The surface this nanobody covers is a patch of strands and loops on a DUF2147 domain-containing protein from Hyphomicrobiales, where aromatic side chains lie among charged and polar ones. Nothing here is measured: every structure and effect is a prediction.

Target sequence: MFAVAITSFATLAASQFEGAWKVQDTSGKPFQITLSADGSAKADRAGEGMTGTWKEEAGAAVIKWDTGWTTKITKEGDKYNKTAYDKGKPLDGPPSNSSEAEKVG

Starting nanobody, numbered sequentially along its chain: DVQLQASGGGSVQAGGSLRLSCVASQNLNSFSVLGWYRQVPGSQRERVALIYDGIPTYAGSVEGRFTISRDNAKNSIYLQMNNLKPEDSAVYYCRAASDFVYWGQGTQVTVSS

The predicted pose of the binder on its target:
Amino acid sequence: MFAVAITSFATLAASQFEGAWKVQDTSGKPFQITLSADGSAKADRAGEGMTGTWKEEAGAAVIKWDTGWTTKITKEGDKYNKTAYDKGKPLDGPPSNSSEAEKVG
Amino acid sequence: DVQLQASGGGSVQAGGSLRLSCVASQNLNSFSVLGWYRQVPGSQRERVALIYDGIPTYAGSVEGRFTISRDNAKNSIYLQMNNLKPEDSAVYYCRAASDFVYWGQGTQVTVSS
Repeated sequence: MFAVAITSFATLAASQFEGAWKVQDTSGKPFQITLSADGSAKADRAGEGMTGTWKEEAGAAVIKWDTGWTTKITKEGDKYNKTAYDKGKPLDGPPSNSSEAEKVG
Repeated sequence: DVQLQASGGGSVQAGGSLRLSCVASQNLNSFSVLGWYRQVPGSQRERVALIYDGIPTYAGSVEGRFTISRDNAKNSIYLQMNNLKPEDSAVYYCRAASDFVYWGQGTQVTVSS
């Protein structure tokens, strides 16, 4: 009987959420979120924005901003959605706002 | 639609006072961070004063001279600027942050020696 030792050179596939995302703010204007492999997150519009950290939890990217807000990017069928939550709001409840999310990089 | 309208800038002599106002189009409680930044030409905007979680903080160069405050009934934040110095001359911007960051239009403050 052979025991198979699985050595994970395996390039663990990068998270489906790593990369650049186009989303909308509360006013419907676009801005970009960049999720990096090191767990850093950046939101930017024309050189102005905010920073945070992220990880994948339960099939979503969960992003905690330096402002105290949380943003989730979730896959819904063939599309992605962005939801944003004010500090202290339950992440499984209604979001404070939402938009489509489009991977752009 | 998030809009911030700053006003109250002007020219004063050193030692004088000004009060800046910023009116938001939304209830201030929808923002986790409210504040004032300033910018001189050729530099990046710098933090002047913030309210985060109800707690004000200040840049060291203005502490003791400037006071940030808010009036929720008027959807407004203020910057009381006392004992103004020529180095306080700048365009002042209000800023609010929630799911993203939102800026008001600048208001010019000019302090003559």

The starting binder makes contact mainly through CDR3, helped by CDR1, CDR2 and the framework. Each design is compared with the parent sequence, the best one so far. Mutations always refer to the binder.

What does V101N do in CDR3, where valine rests against target G49 and M50? Predicted binding is reduced, and the design is dropped. No reliable binding mode emerges; in this background, a polar amide may replace the nonpolar contact poorly.

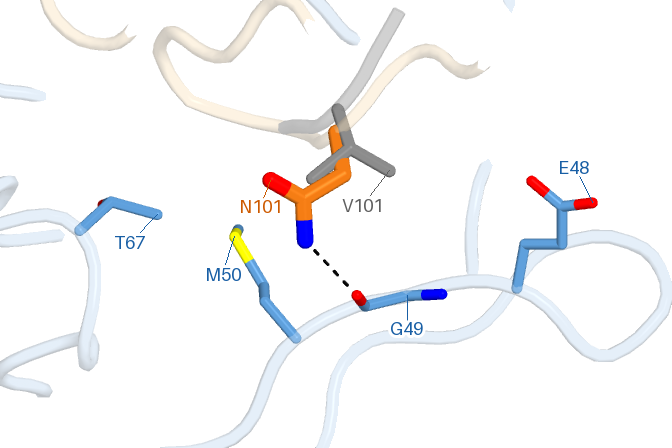
V101N near target G49 and M50, with the old side chain gray, the new one orange and target residues blue. Only one of the repeated predictions is pictured each time, with dashes for its possible hydrogen bonds; only those that persist from model to model count as bonds in the text.

How does V33I fare in CDR1, where valine touches target T67? It is a better predicted binder and becomes the parent sequence. Isoleucine keeps that contact, while binder Y52 gains target K87 and binder S98 forms a backbone hydrogen bond to target W69. The extra carbon may help seat the neighboring loops.

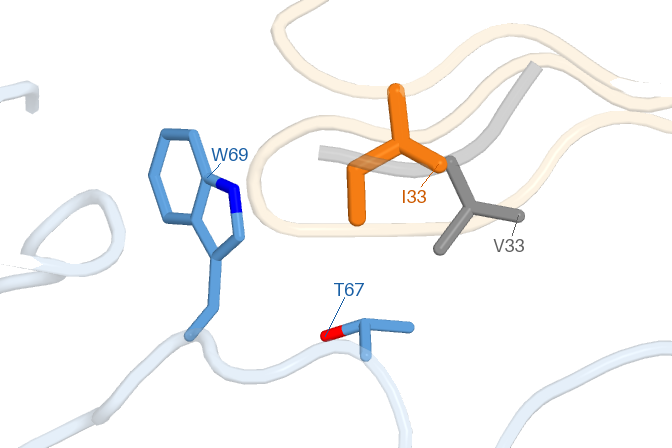
V33I beside target T67 and W69.

Can S98I replace the CDR3 serine that lies against target W69 and bonds to it through the backbone? Predicted affinity decreases sharply, and the placement becomes uncertain. A bulky, branched side chain probably fits badly here.

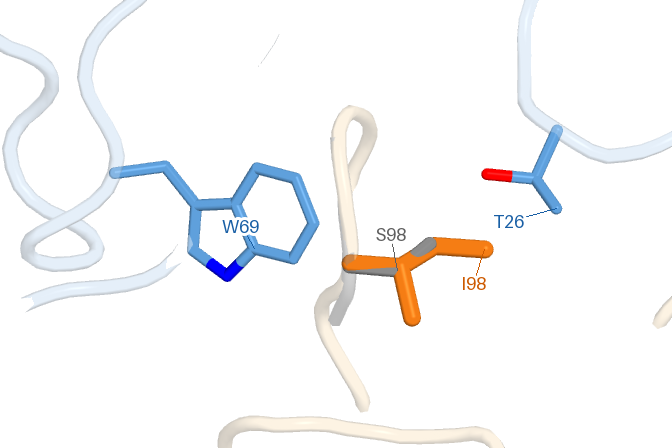
S98I with target T26 and W69.

What about F100Y, at the CDR3 ring nestled among target F31, A43, D44, R45 and G49? This is a poorer predicted binder. Tyrosine keeps those contacts, touches target M50 and hydrogen-bonds to the backbone of target R45 and E48, so the contacts do not explain the decline.

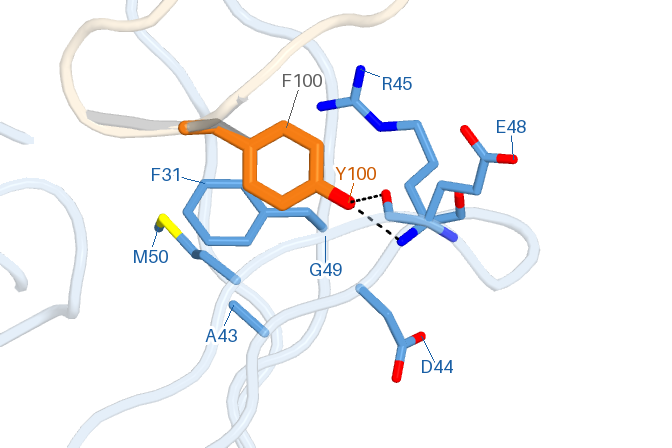
F100Y among target F31, A43, R45, E48 and M50.

How does V101N behave alongside I33, with valine still meeting target G49 and M50? Predicted binding is greatly reduced. Again the complex is poorly defined, so I33 does not make the amide acceptable.

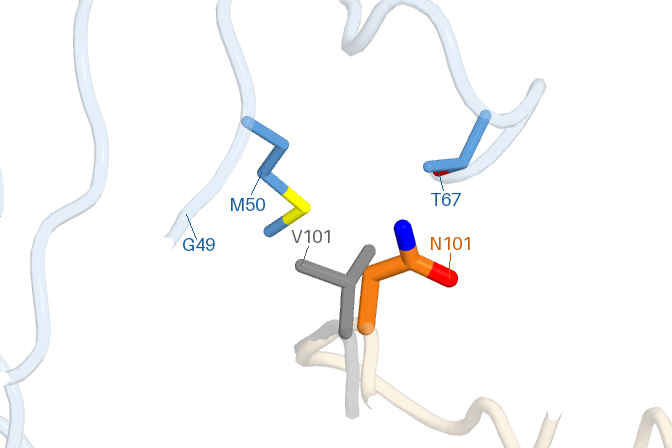
V101N with target G49, M50 and T67.

What happens with D99N, where the CDR3 aspartate forms a salt bridge with target K82, hydrogen-bonds to T26 and N97, and touches D25 and W69? Predicted affinity decreases steeply, with no dependable placement. Asparagine is similar in shape but neutral, which suggests that the charge pairing matters.

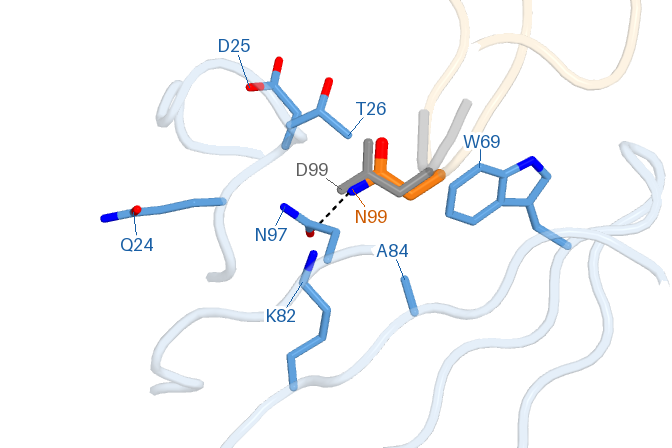
D99N near target T26, K82 and N97.

And S98D/V101I, changing the serine on target W69 and the valine on target G49 and M50? Predicted binding is essentially unchanged, and the parent sequence stays. Aspartate keeps W69 and adds a hydrogen bond to target T26, but isoleucine lacks the M50 contact and binder D99 loses target D25. Gains and losses may cancel.

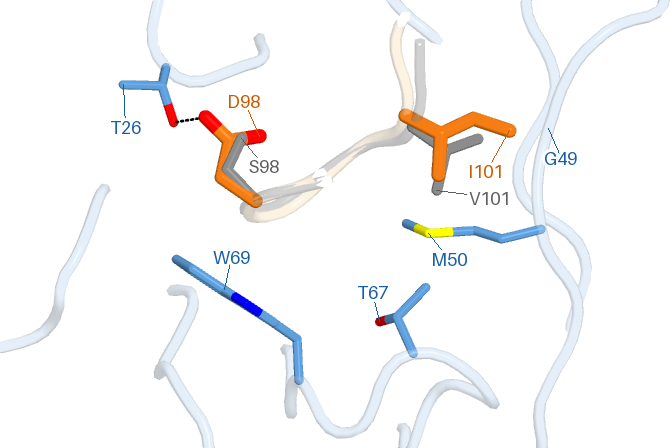
S98D/V101I with target T26, G49, M50 and W69.

Where does S98M/D99Y lead, replacing the serine beside target W69 and the aspartate paired with target K82? It gives a much poorer predicted binder whose position is unresolved. Added bulk and lost charge could both contribute.

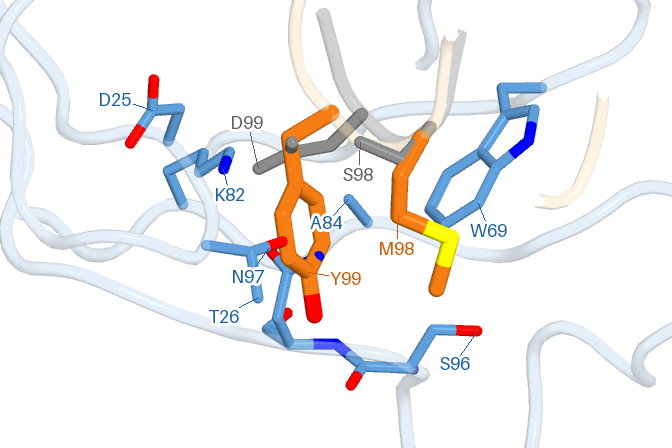
S98M/D99Y laid onto the earlier design's pose, near target T26, W69 and K82.

What comes of L34G/Y52W, when the CDR1 leucine has no steady target contact and the CDR2 tyrosine touches target K87 and bonds to the T67 backbone? Predicted affinity increases, and both mutations are kept. Tryptophan stays on K87 and hydrogen-bonds to target D86 instead, while binder S98 and D99 gain contacts with target T26. The indole plausibly suits this loop, offering an NH to the acid and a flat face to the lysine. Glycine makes no steady contact, but may contribute indirectly.

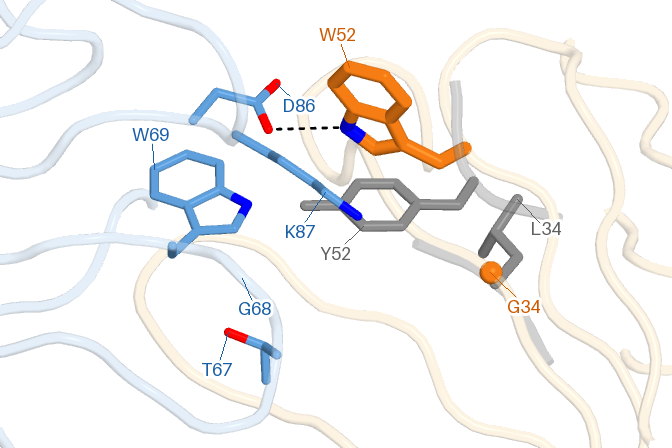
L34G/Y52W with target T67, D86 and K87.

How does CDR3 take R95I/S98K/F100L, where arginine grazes target T67, serine meets T26 and W69, and phenylalanine sits among F31, R45, M50 and their neighbors? Predicted binding is strongly reduced, and no clear arrangement appears. Losing the ring or crowding position 98 may be responsible; the effects cannot be separated.

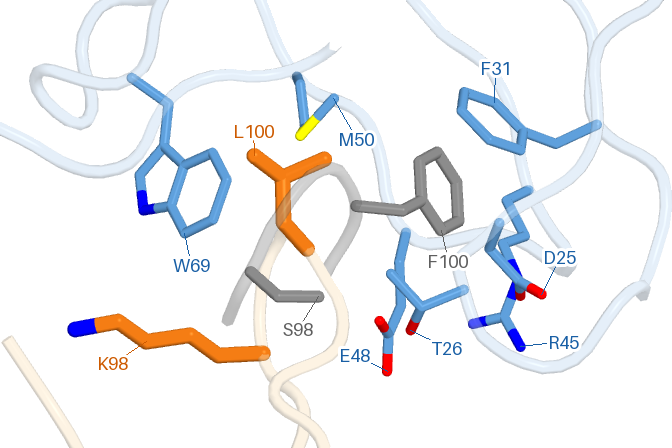
S98K and F100L near target T26, F31, M50 and W69.

What does F100Y/V101N do, changing both the ring by target F31 and the valine on target G49 and M50? The design is a better predicted binder and takes over as the parent sequence. Both positions keep their packing, and tyrosine bonds to the target R45 backbone. Binder R45 pairs with target E48, binder R95 bonds to the target G49 backbone and binder I33 reaches target W69, though some contacts with target D25 and T26 disappear. Each mutation alone reduced predicted binding earlier, so the gain probably depends on their pairing or on the L34G/Y52W background.

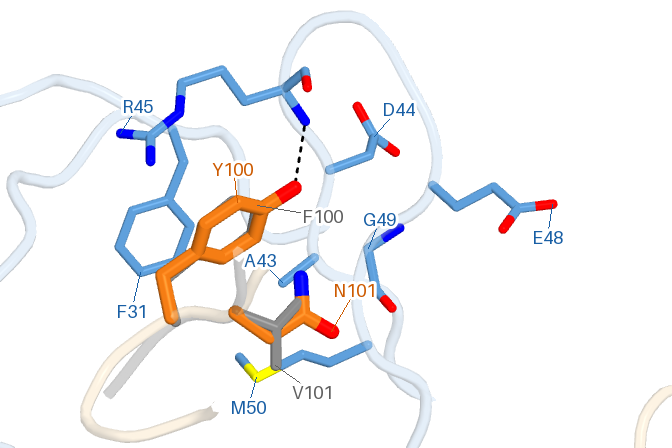
F100Y/V101N among target F31, R45, G49 and M50.

What follows from S32D/D99T/Y100S, which replaces a CDR1 serine hydrogen-bonded to target W69 and D86, the partner of target K82, and the ring by target F31? Predicted affinity decreases greatly, leaving the pose in doubt. The salt bridge and ring are removed, and the new aspartate may repel D86.

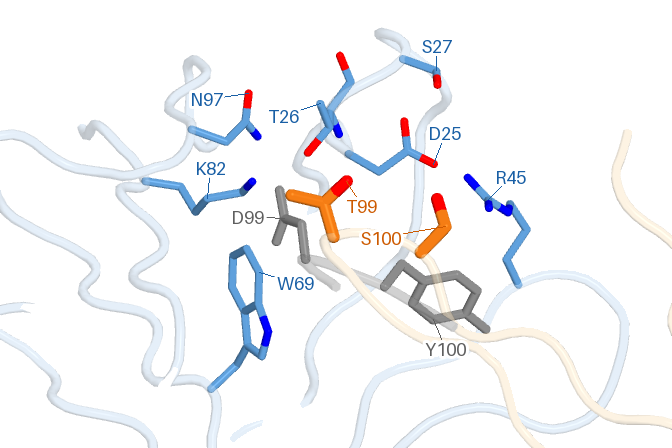
D99T and Y100S laid onto the earlier design's pose, near target R45, W69 and K82.

What is the effect of N29G/D53S/I55K, at CDR1 and CDR2 positions without steady target contact in the parent sequence? Predicted binding is improved, and all three are carried forward. The new residues make no steady contact either, and binder I33 loses target W69. The contacts leave this gain unexplained, though loop shape or overall charge could play a part.

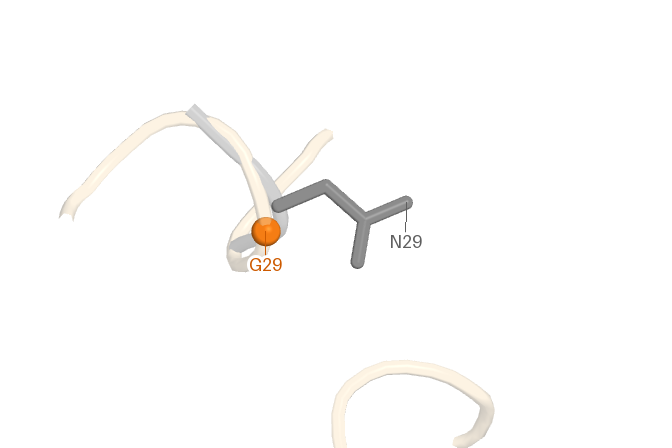
N29G, with no target residue close enough to be drawn.

How does S32T/W52R/N101V compare, when serine bonds to target W69 and D86, tryptophan holds D86 and K87, and asparagine touches G49 and M50? It is a far poorer predicted binder. Threonine and valine preserve their positions' contacts, but arginine only brushes target T67. Despite new backbone bonds from binder S98 and Y100, binder R95 and W103 lose theirs to target G49, and R95 loses its salt bridge to target D66. Removing the indole is a plausible cause, though it is not isolated.

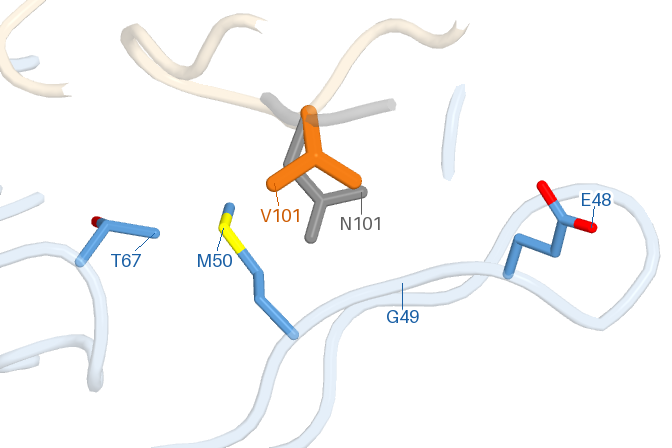
N101V with target E48, G49, M50 and T67.

What about W52Y/R95N, replacing the tryptophan on target D86 and K87 and the arginine bound to target D66 and G49? Predicted binding is severely reduced, without a trustworthy model of the complex. Tyrosine served at position 52 in earlier parent sequences, so suspicion falls partly on the short, neutral asparagine, which cannot form the salt bridge.

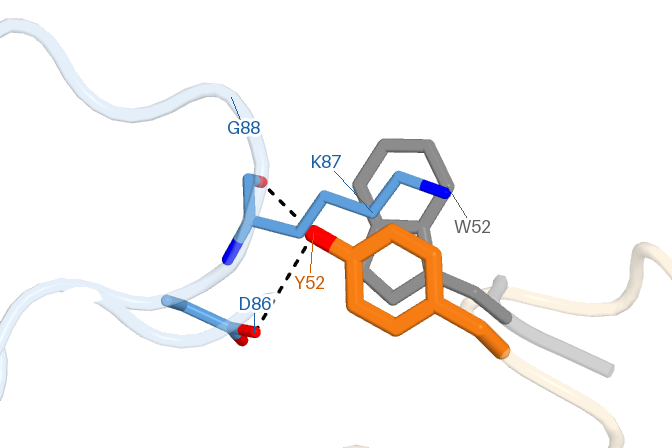
W52Y near target D86, K87 and G88.

And how does S32T/S98D/Y100K fare, altering the serine bonded to target W69 and D86, the serine resting on W69, and the ring among F31, R45 and M50? Predicted affinity decreases markedly, and the binder has no settled position. Lysine is probably a poor substitute for the ring, though the other mutations may share the cost.

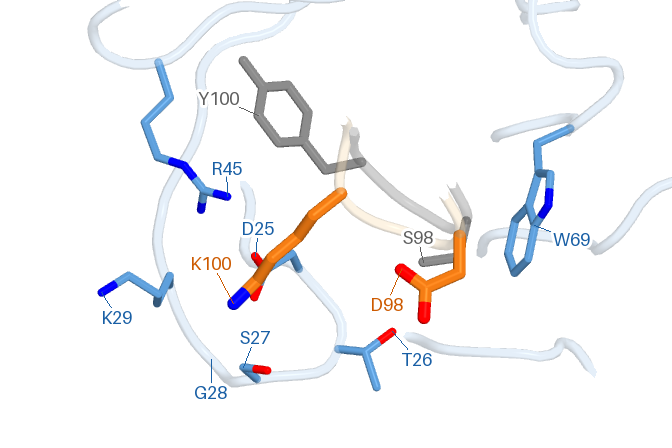
S98D and Y100K laid onto the earlier design's pose, near target T26, R45 and W69.

The best design overall carries N29G/V33I/L34G/Y52W/D53S/I55K/F100Y/V101N. It is a far better predicted binder than the starting nanobody, and its interface is modelled with confidence.

Its sequence: DVQLQASGGGSVQAGGSLRLSCVASQNLGSFSIGGWYRQVPGSQRERVALIWSGKPTYAGSVEGRFTISRDNAKNSIYLQMNNLKPEDSAVYYCRAASDYNYWGQGTQVTVSS

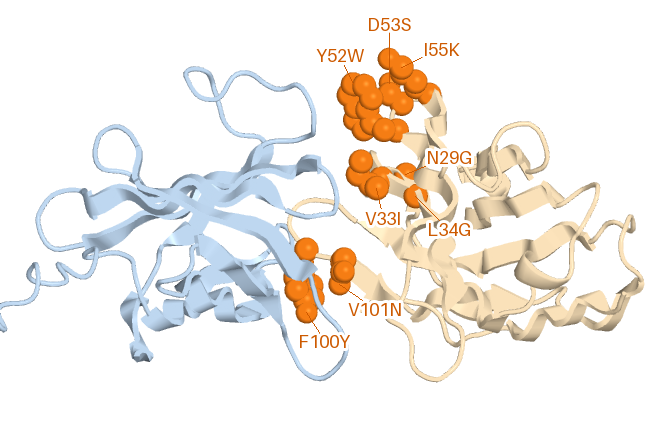
The whole final complex, with the target pale blue, the binder pale orange and side chains that differ from the start as orange spheres.

What does this target want from a binder? The predictions favor a CDR3 with an acid at position 99 for target K82, an aromatic ring at 100 among target F31, R45 and M50, and a small residue at 98 against target W69. The best design adds arginine at 95 for target D66, tryptophan at 52 for target D86 and K87, and serine at 32 for target W69 and D86, while framework R45 and W103 meet target E48. Isoleucine is favored over valine at 33.

The predictions argue against neutralizing position 99, putting bulk at 98, or combinations that remove the ring at 100, the tryptophan at 52 or the arginine at 95. Y100 and N101 are favored only together, in the background where they were paired, and extra hydrogen bonds alone do not ensure better predicted binding.